Fitting an Antibody to a Charged Surface of SpoVG

Charged side chains are well solvated by water, and a binder that covers them must repay that loss with salt bridges, hydrogen bonds and close packing. This was the problem posed by a site on the putative septation protein SpoVG from the Terrabacteria group, where acidic and basic residues lay mingled with a few nonpolar ones. All structures and effects on binding described here came from computational prediction, and none from laboratory measurement.

The target sequence was MEITRVTVREIDMNMVKGIASIILDDCFVVHDLRIVDGDRGYFVAMPSRKLPNGDFKDIAHPLNSETREKIQEAVLREFFKVKKGKGEKLQAEEVF

The starting antibody Fv was VH: EVQLVESGGGLVQPDGSLRLSCAVSGYTFSLSSIYNWIRQTPGKGLEWVASVFGSGTTYYNPSVKGRITISRDGSKNTFYLQMNSLRAEDTAVYYCAKDGQSRSSRSGFVWGQGTLVTVSS VL: DIQLTQSPSSLSASVGDRVTITCRASKSLSDRLIRLTNWYQQKPGRAPKLLIYAASSLQSGVPSRFSGSGSGTDFTLTISSLQPEDFATYYCQQLSRSSVTFGQGTKVEIK

Structure prediction before any mutation:
Amino acid sequence: MEITRVTVREIDMNMVKGIASIILDDCFVVHDLRIVDGDRGYFVAMPSRKLPNGDFKDIAHPLNSETREKIQEAVLREFFKVKKGKGEKLQAEEVF
Amino acid sequence: EVQLVESGGGLVQPDGSLRLSCAVSGYTFSLSSIYNWIRQTPGKGLEWVASVFGSGTTYYNPSVKGRITISRDGSKNTFYLQMNSLRAEDTAVYYCAKDGQSRSSRSGFVWGQGTLVTVSS
Amino acid sequence: DIQLTQSPSSLSASVGDRVTITCRASKSLSDRLIRLTNWYQQKPGRAPKLLIYAASSLQSGVPSRFSGSGSGTDFTLTISSLQPEDFATYYCQQLSRSSVTFGQGTKVEIK
């Protein structure tokens, strides 16, 4: 599985700093991934639906840690590129 | 299947220096990664020493700041703890640990097996 | 800076007993910070093993007799029916952006 495109829109809604979409293998899209600047660093939350009891359930999610990290890295890399393009300080280690 | 292996422990004289290494396998570098050093002494339990984030940002326990440096090799899955001006109180088992990730939060630590550092005259 | 105090520091129990260990934070934790609390089991000579993360989520491979809960200043680890392999030392943990804090530990002994 390859992530063939990532798009990020920067926002500032409390801890949520961006909204992302990813295209898998040029043939499948997932919308509404959220870039969160959490209390223990950045992470990417999967798209989810709020349940009547107040809990959240992911509507699309990786099935293993390798895939989760692959998605998260691709999204965060694009997020920090978008921030850099707007003249903000670079925080990502893009020299890798 | 993330695995962490510490190395570089041993006996060192007071005021000496030692560099610990943590080799990470089953996981590649990520901007969201957080790596930690934790130490444990008999009777004192677990004490956080330092953290390094995927961004390069570092944080230290105030009790060790100025004597201890966490770092990472940007081209390798290896992280280090440089310890200087060592004291008897630094004698401990040192663990390397990685923050886990669940779909909505951090999922605690994955731990190495530990390496013993003994500071003795 | 948040300090964590576990209660009790040690306890003796029999196989089959229900065991509850409490971790108290030095100040009230928001719901977000409570979701950065974890529980570990450690046996002599071994590294800690994650049991509960995010206050109440059971780590994969951990028996369902372990459970966690918490709000405000207190969060707990419960073992519903103690088994022989559960005799160990248990640690609570709280994570923040810039620090990591552990409780002092609770030793659970047979009898």

The prefixes H: and L: mark the antibody's heavy and light chains, each numbered sequentially, and residues without a prefix belong to the target. Each candidate was built on the baseline, the best design so far, and compared with it.

The first candidate carried L:S99->Q in CDR-L3, where the serine only grazed R40. With this mutation, the antibody was predicted to bind about as before. Glutamine grazed R40 too, suggesting that this peripheral position had little use for a longer polar side chain. The baseline stood.

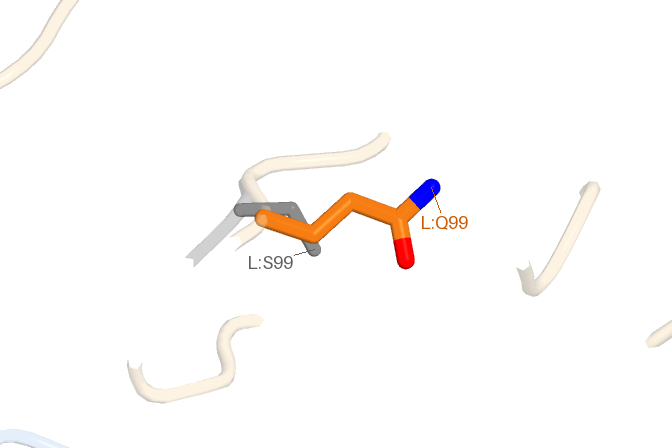
The site of L:S99->Q, with no target residue close enough to draw; close-ups show the old side chain in gray, the new in orange and target residues in blue. These views use one predicted model apiece and draw its polar contacts as dashes; some don't hold up in repeat predictions, and the text doesn't count them.

H:F29->N replaced a CDR-H1 phenylalanine that lightly brushed E73. The prediction indicated no real difference in affinity. Asparagine made the same faint contact, so the aromatic ring had probably contributed little. The mutation was not kept.

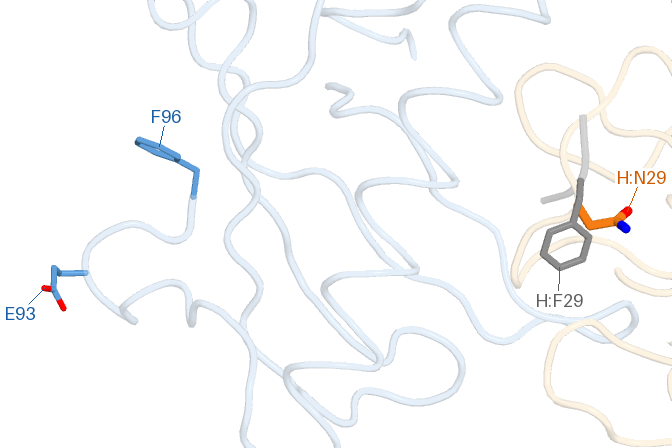
H:F29->N with target residues E93 and F96.

H:S32->H altered a CDR-H1 serine that packed against Q72 and hydrogen-bonded to it. Computed binding strength seemed level with the baseline, which was retained. Histidine preserved the bond to Q72, added one to E69, and packed against both residues and L76. A richer set of contacts thus did not guarantee a gain, perhaps because burying the larger polar group cost as much as it returned.

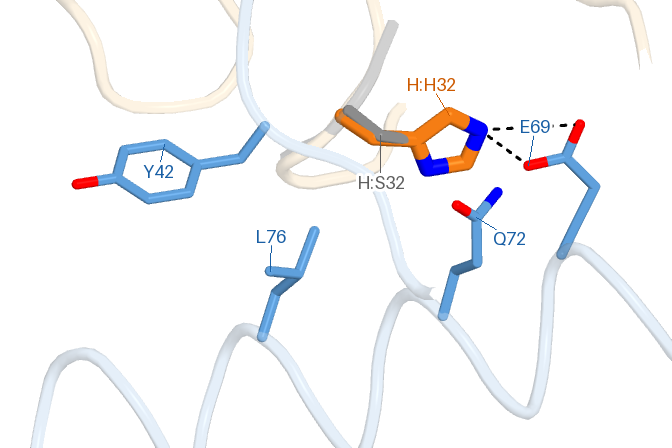
H:S32->H with target residues Y42, E69, Q72 and L76.

H:S32->D put a carboxylate in place of the same Q72-bonded hydroxyl. It was predicted to destabilize the complex and was discarded. No reliable binding arrangement emerged, so its contacts could not be read, although repulsion from the acidic E69 and E73 on the facing helix was a plausible cause.

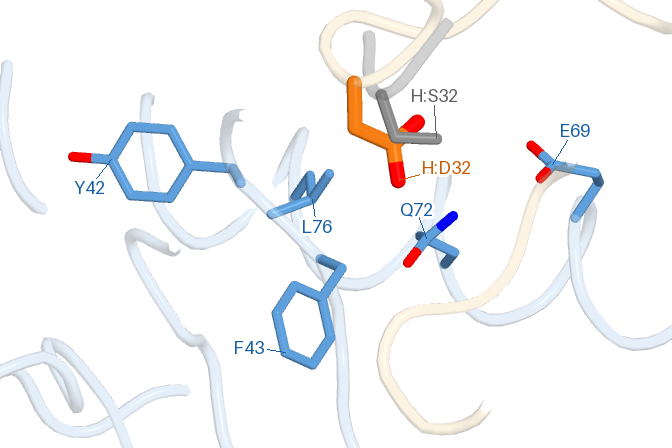
H:S32->D laid onto the earlier design's pose, with target residues Y42, F43, E69, Q72 and L76.

In CDR-H3, H:S105->G removed a side chain that had no steady contact with the target. This brought an improvement in modelled binding and became the baseline. Glycine itself barely reached R68, but its neighbors rearranged. H:Q101 now packed against E69 and H:R103 against L63 and N64, while H:R103 lost its salt bridge to D58 and H:R106 its packing on R40. Glycine permits backbone angles that other residues disfavor, and it may have let the loop settle more comfortably.

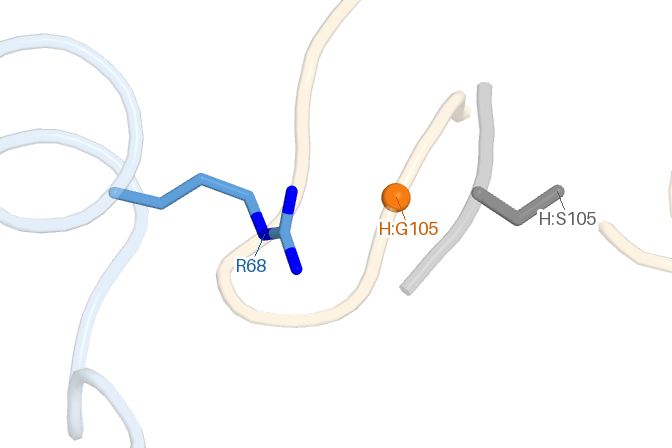
H:S105->G with target residue R68, the old binder laid onto the new pose.

H:R106->P changed the adjacent arginine, which hydrogen-bonded to the backbone of R40. The candidate was predicted to be a better binder and was carried forward. Proline packed against R40 and F43, H:K98 formed a salt bridge with E69, and H:R103 left L63 and N64 to pair again with D58. H:F53 lost its packing on G41. The ring probably stiffened the loop and offered a compact nonpolar surface, while removing a positive charge from beside R40.

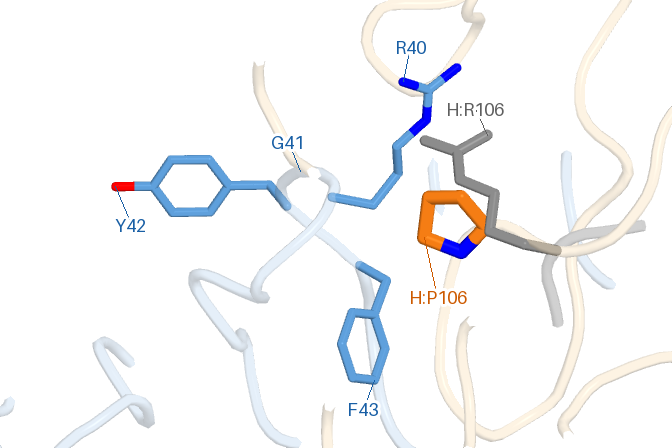
H:R106->P with target residues R40, G41, Y42 and F43.

H:S32->V returned to the serine that hydrogen-bonded to Q72. With valine there, the antibody was predicted to bind far more loosely, and the mutation was dropped. Valine only skimmed Y42, Q72 and L76. The antibody shifted on the target, losing the salt bridges to E69 and D58 and the packing of H:P106 on R40. Taken together, the variants suggested that this position needed a hydrogen-bonding group without negative charge, which serine and histidine both supplied.

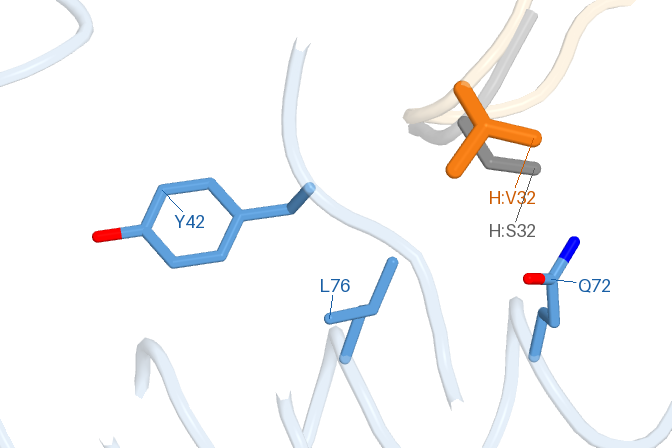
H:S32->V with target residues Y42, Q72 and L76.

L:L36->F enlarged a CDR-L1 leucine that packed against D39 and R40. The computed result was a large loss in affinity, so leucine stayed. Phenylalanine touched the same residues, but the heavy chain's contacts changed. H:L31 traded R77 for F80, H:K98 lost its salt bridge to E69, and H:Q101 lost a hydrogen bond to Q72. The bulkier ring may have fitted the target loop only at the expense of the fit along the helix.

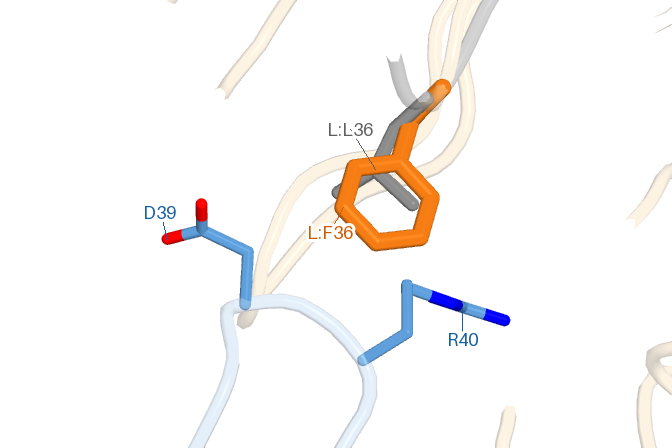
L:L36->F with target residues D39 and R40.

H:S30->L replaced a CDR-H1 serine that rested against E73. Predicted binding strength was higher, and this candidate became the baseline. Leucine packed against both E69 and E73, although H:Y27 lost a hydrogen bond to E69 and H:F53 its packing on R40. Glutamate has a nonpolar stem beneath its charged tip, and leucine probably gained by covering those stems.

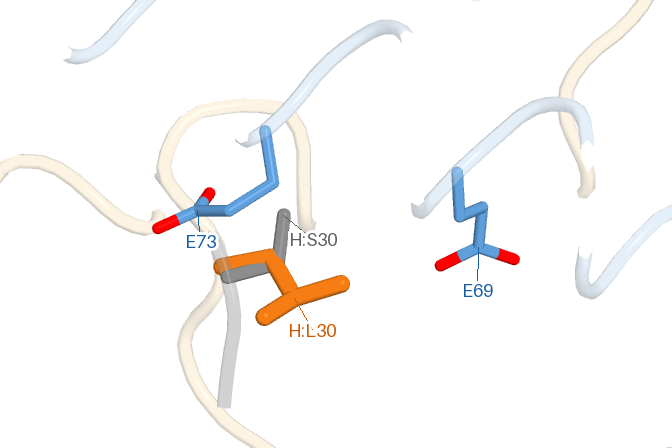
H:S30->L with target residues E69 and E73.

H:I34->E introduced an acid where a CDR-H1 isoleucine packed against R40. In the model it greatly destabilized the complex, and it was rejected. Glutamate did form a salt bridge with R40, but the antibody shifted, and R40 lost its salt bridge to H:D99 and its hydrogen bond to H:N36. The bridge from H:K98 to E69 also broke. New contacts with R40 from H:S51 and H:F53 did not compensate. The added acid apparently competed with the arginine's existing partners while removing its nonpolar support.

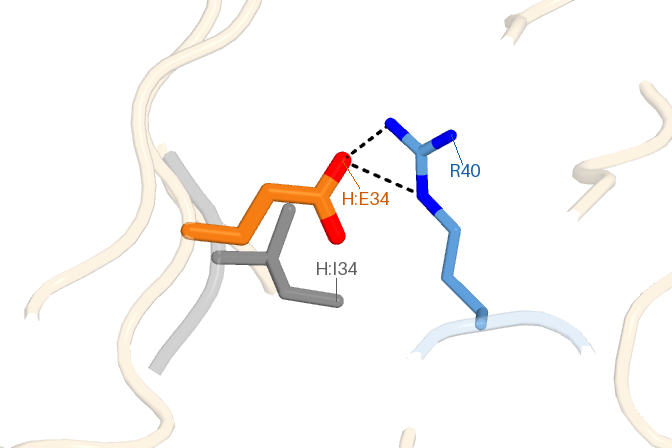
H:I34->E with target residue R40.

H:D99->I exchanged the CDR-H3 aspartate that formed the salt bridge with R40 for a hydrocarbon side chain. A steep decline in predicted binding followed, and aspartate was retained. The model could not place this candidate with confidence. Most likely, enclosing R40 without its countercharge was too costly.

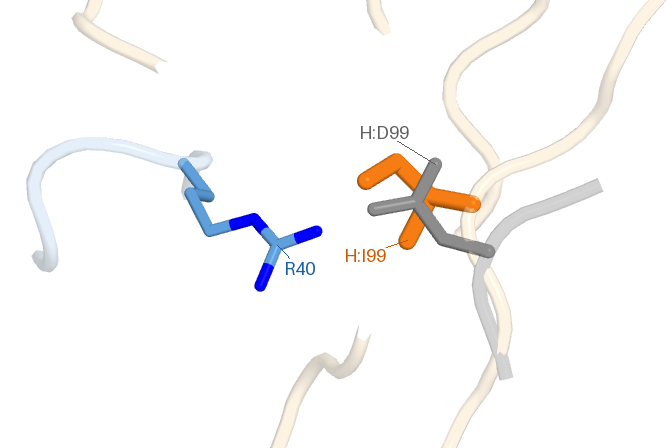
H:D99->I with target residue R40.

L:L36->I swapped the leucine lying against D39 and R40 for its isomer. The candidate was computed to be a much worse binder and was set aside. Isoleucine kept the packing on D39 but lost that on R40, which H:F53 now touched. Since both a larger ring and an equally sized residue branched nearer the backbone had fared badly, the position seemed to depend on leucine's particular shape.

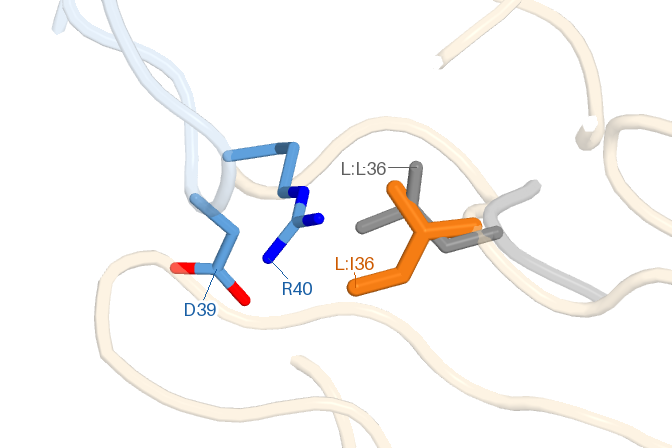
L:L36->I with target residues D39 and R40.

L:V100->W placed a large ring system in CDR-L3, where valine had made only glancing contact with R40. The antibody was then expected to bind much more loosely, and the baseline stood. Tryptophan packed against R40, but L:L36 no longer did, and H:P106 and H:Q101 lost their packing on F43 and E69, respectively. The new contact probably came at the price of crowding out established ones.

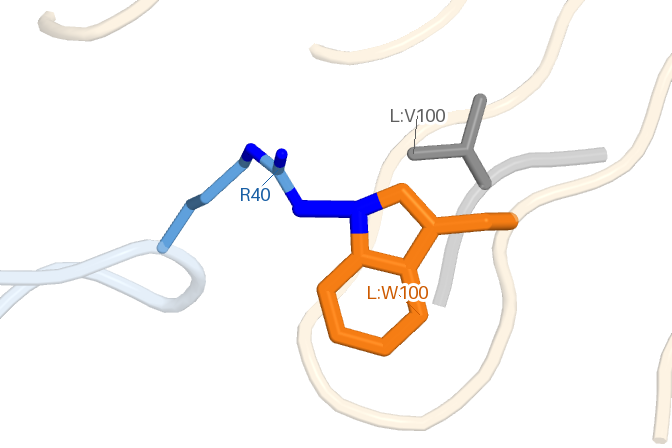
L:V100->W with target residue R40.

H:G105->S restored the original serine in place of a glycine that now lightly touched F43. The prediction pointed to a loss in affinity, so glycine remained. Serine barely reached R68, and H:Q101 switched its hydrogen bond from Q72 to R68. The salt bridge to D58 and the packing of H:P106 on R40 disappeared, although H:Y27 and H:F53 regained contacts. Glycine had now been favored in two backgrounds, supporting the inference that it acted through loop conformation.

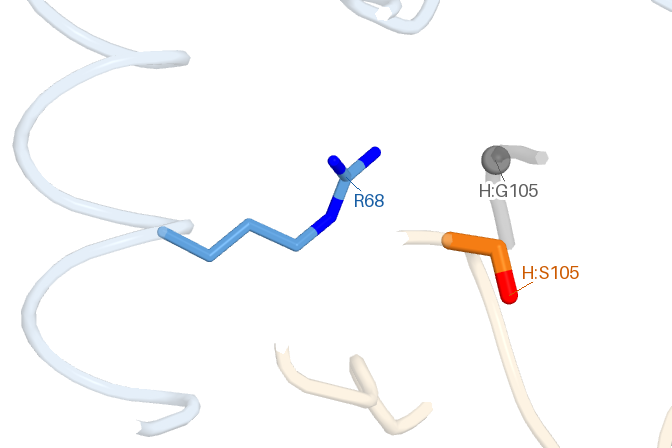
H:G105->S with target residue R68, the old binder laid onto the new pose.

H:S33->E changed a CDR-H1 serine at the edge of contact with E69. Modelled binding strength fell below the baseline, and the mutation was not adopted. The new carboxylate lay close to that of E69, making repulsion between like charges the likely reason.

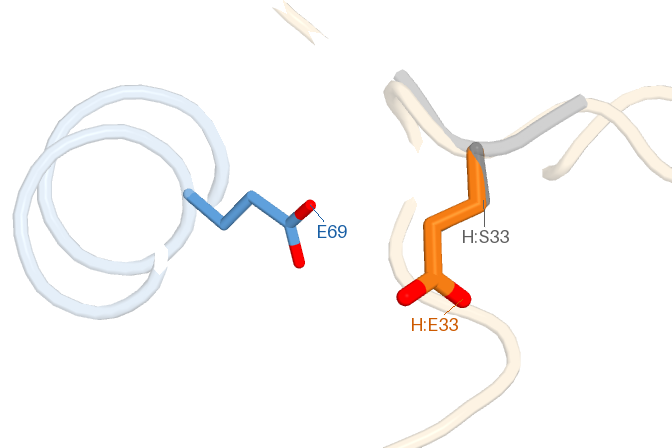
H:S33->E with target residue E69.

L:L95->Y replaced a CDR-L3 leucine that packed against R40. It was predicted to destabilize the complex severely and was discarded. Tyrosine still packed against R40, and H:F53 joined it, but H:P106 lost F43 and L:L33 lost D39. Aromatic rings often pair well with arginine, yet here the extra bulk probably disturbed the surrounding loops.

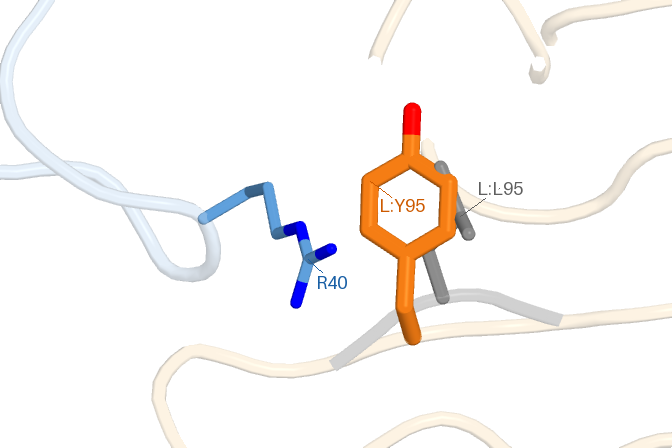
L:L95->Y with target residue R40.

The best design therefore carried H:S30->L/H:S105->G/H:R106->P and was predicted to bind far better than the starting antibody, with a confidently modelled interface.

Its sequence was VH: EVQLVESGGGLVQPDGSLRLSCAVSGYTFLLSSIYNWIRQTPGKGLEWVASVFGSGTTYYNPSVKGRITISRDGSKNTFYLQMNSLRAEDTAVYYCAKDGQSRSGPSGFVWGQGTLVTVSS VL: DIQLTQSPSSLSASVGDRVTITCRASKSLSDRLIRLTNWYQQKPGRAPKLLIYAASSLQSGVPSRFSGSGSGTDFTLTISSLQPEDFATYYCQQLSRSSVTFGQGTKVEIK

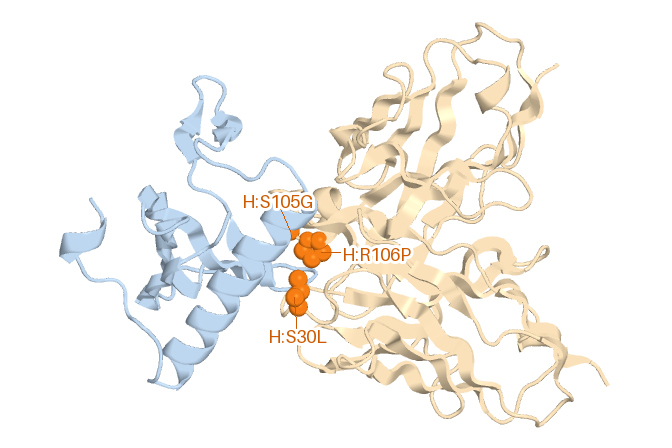
The whole final complex, with the target in pale blue, the binder in pale orange and side chains that differ from the start as orange spheres.

Overall, the predictions favored a close-fitting pocket around R40, with aspartate at H:D99 as countercharge and aliphatic walls at H:I34, L:L36 and L:L95. H:N36 and L:S96 supplied hydrogen bonds to R40, while L:R32, L:R97 and H:R103 paired with D39, D37 and D58, though none of these positions was varied. Along the helix, the predictions favored leucine at H:L30 over E69 and E73, and a small hydrogen-bonding residue at H:S32 for Q72, supported by the unvaried H:L31, H:K98 and H:Q101. In CDR-H3 they favored glycine followed by proline at H:G105 and H:P106, with the ring resting on R40 and F43. They disfavored acids facing the acidic helix, valine in place of the serine bonded to Q72, and any change around R40 that removed its countercharge, added a competing acid, reshaped the leucine at L:L36 or crowded the pocket with aromatic bulk.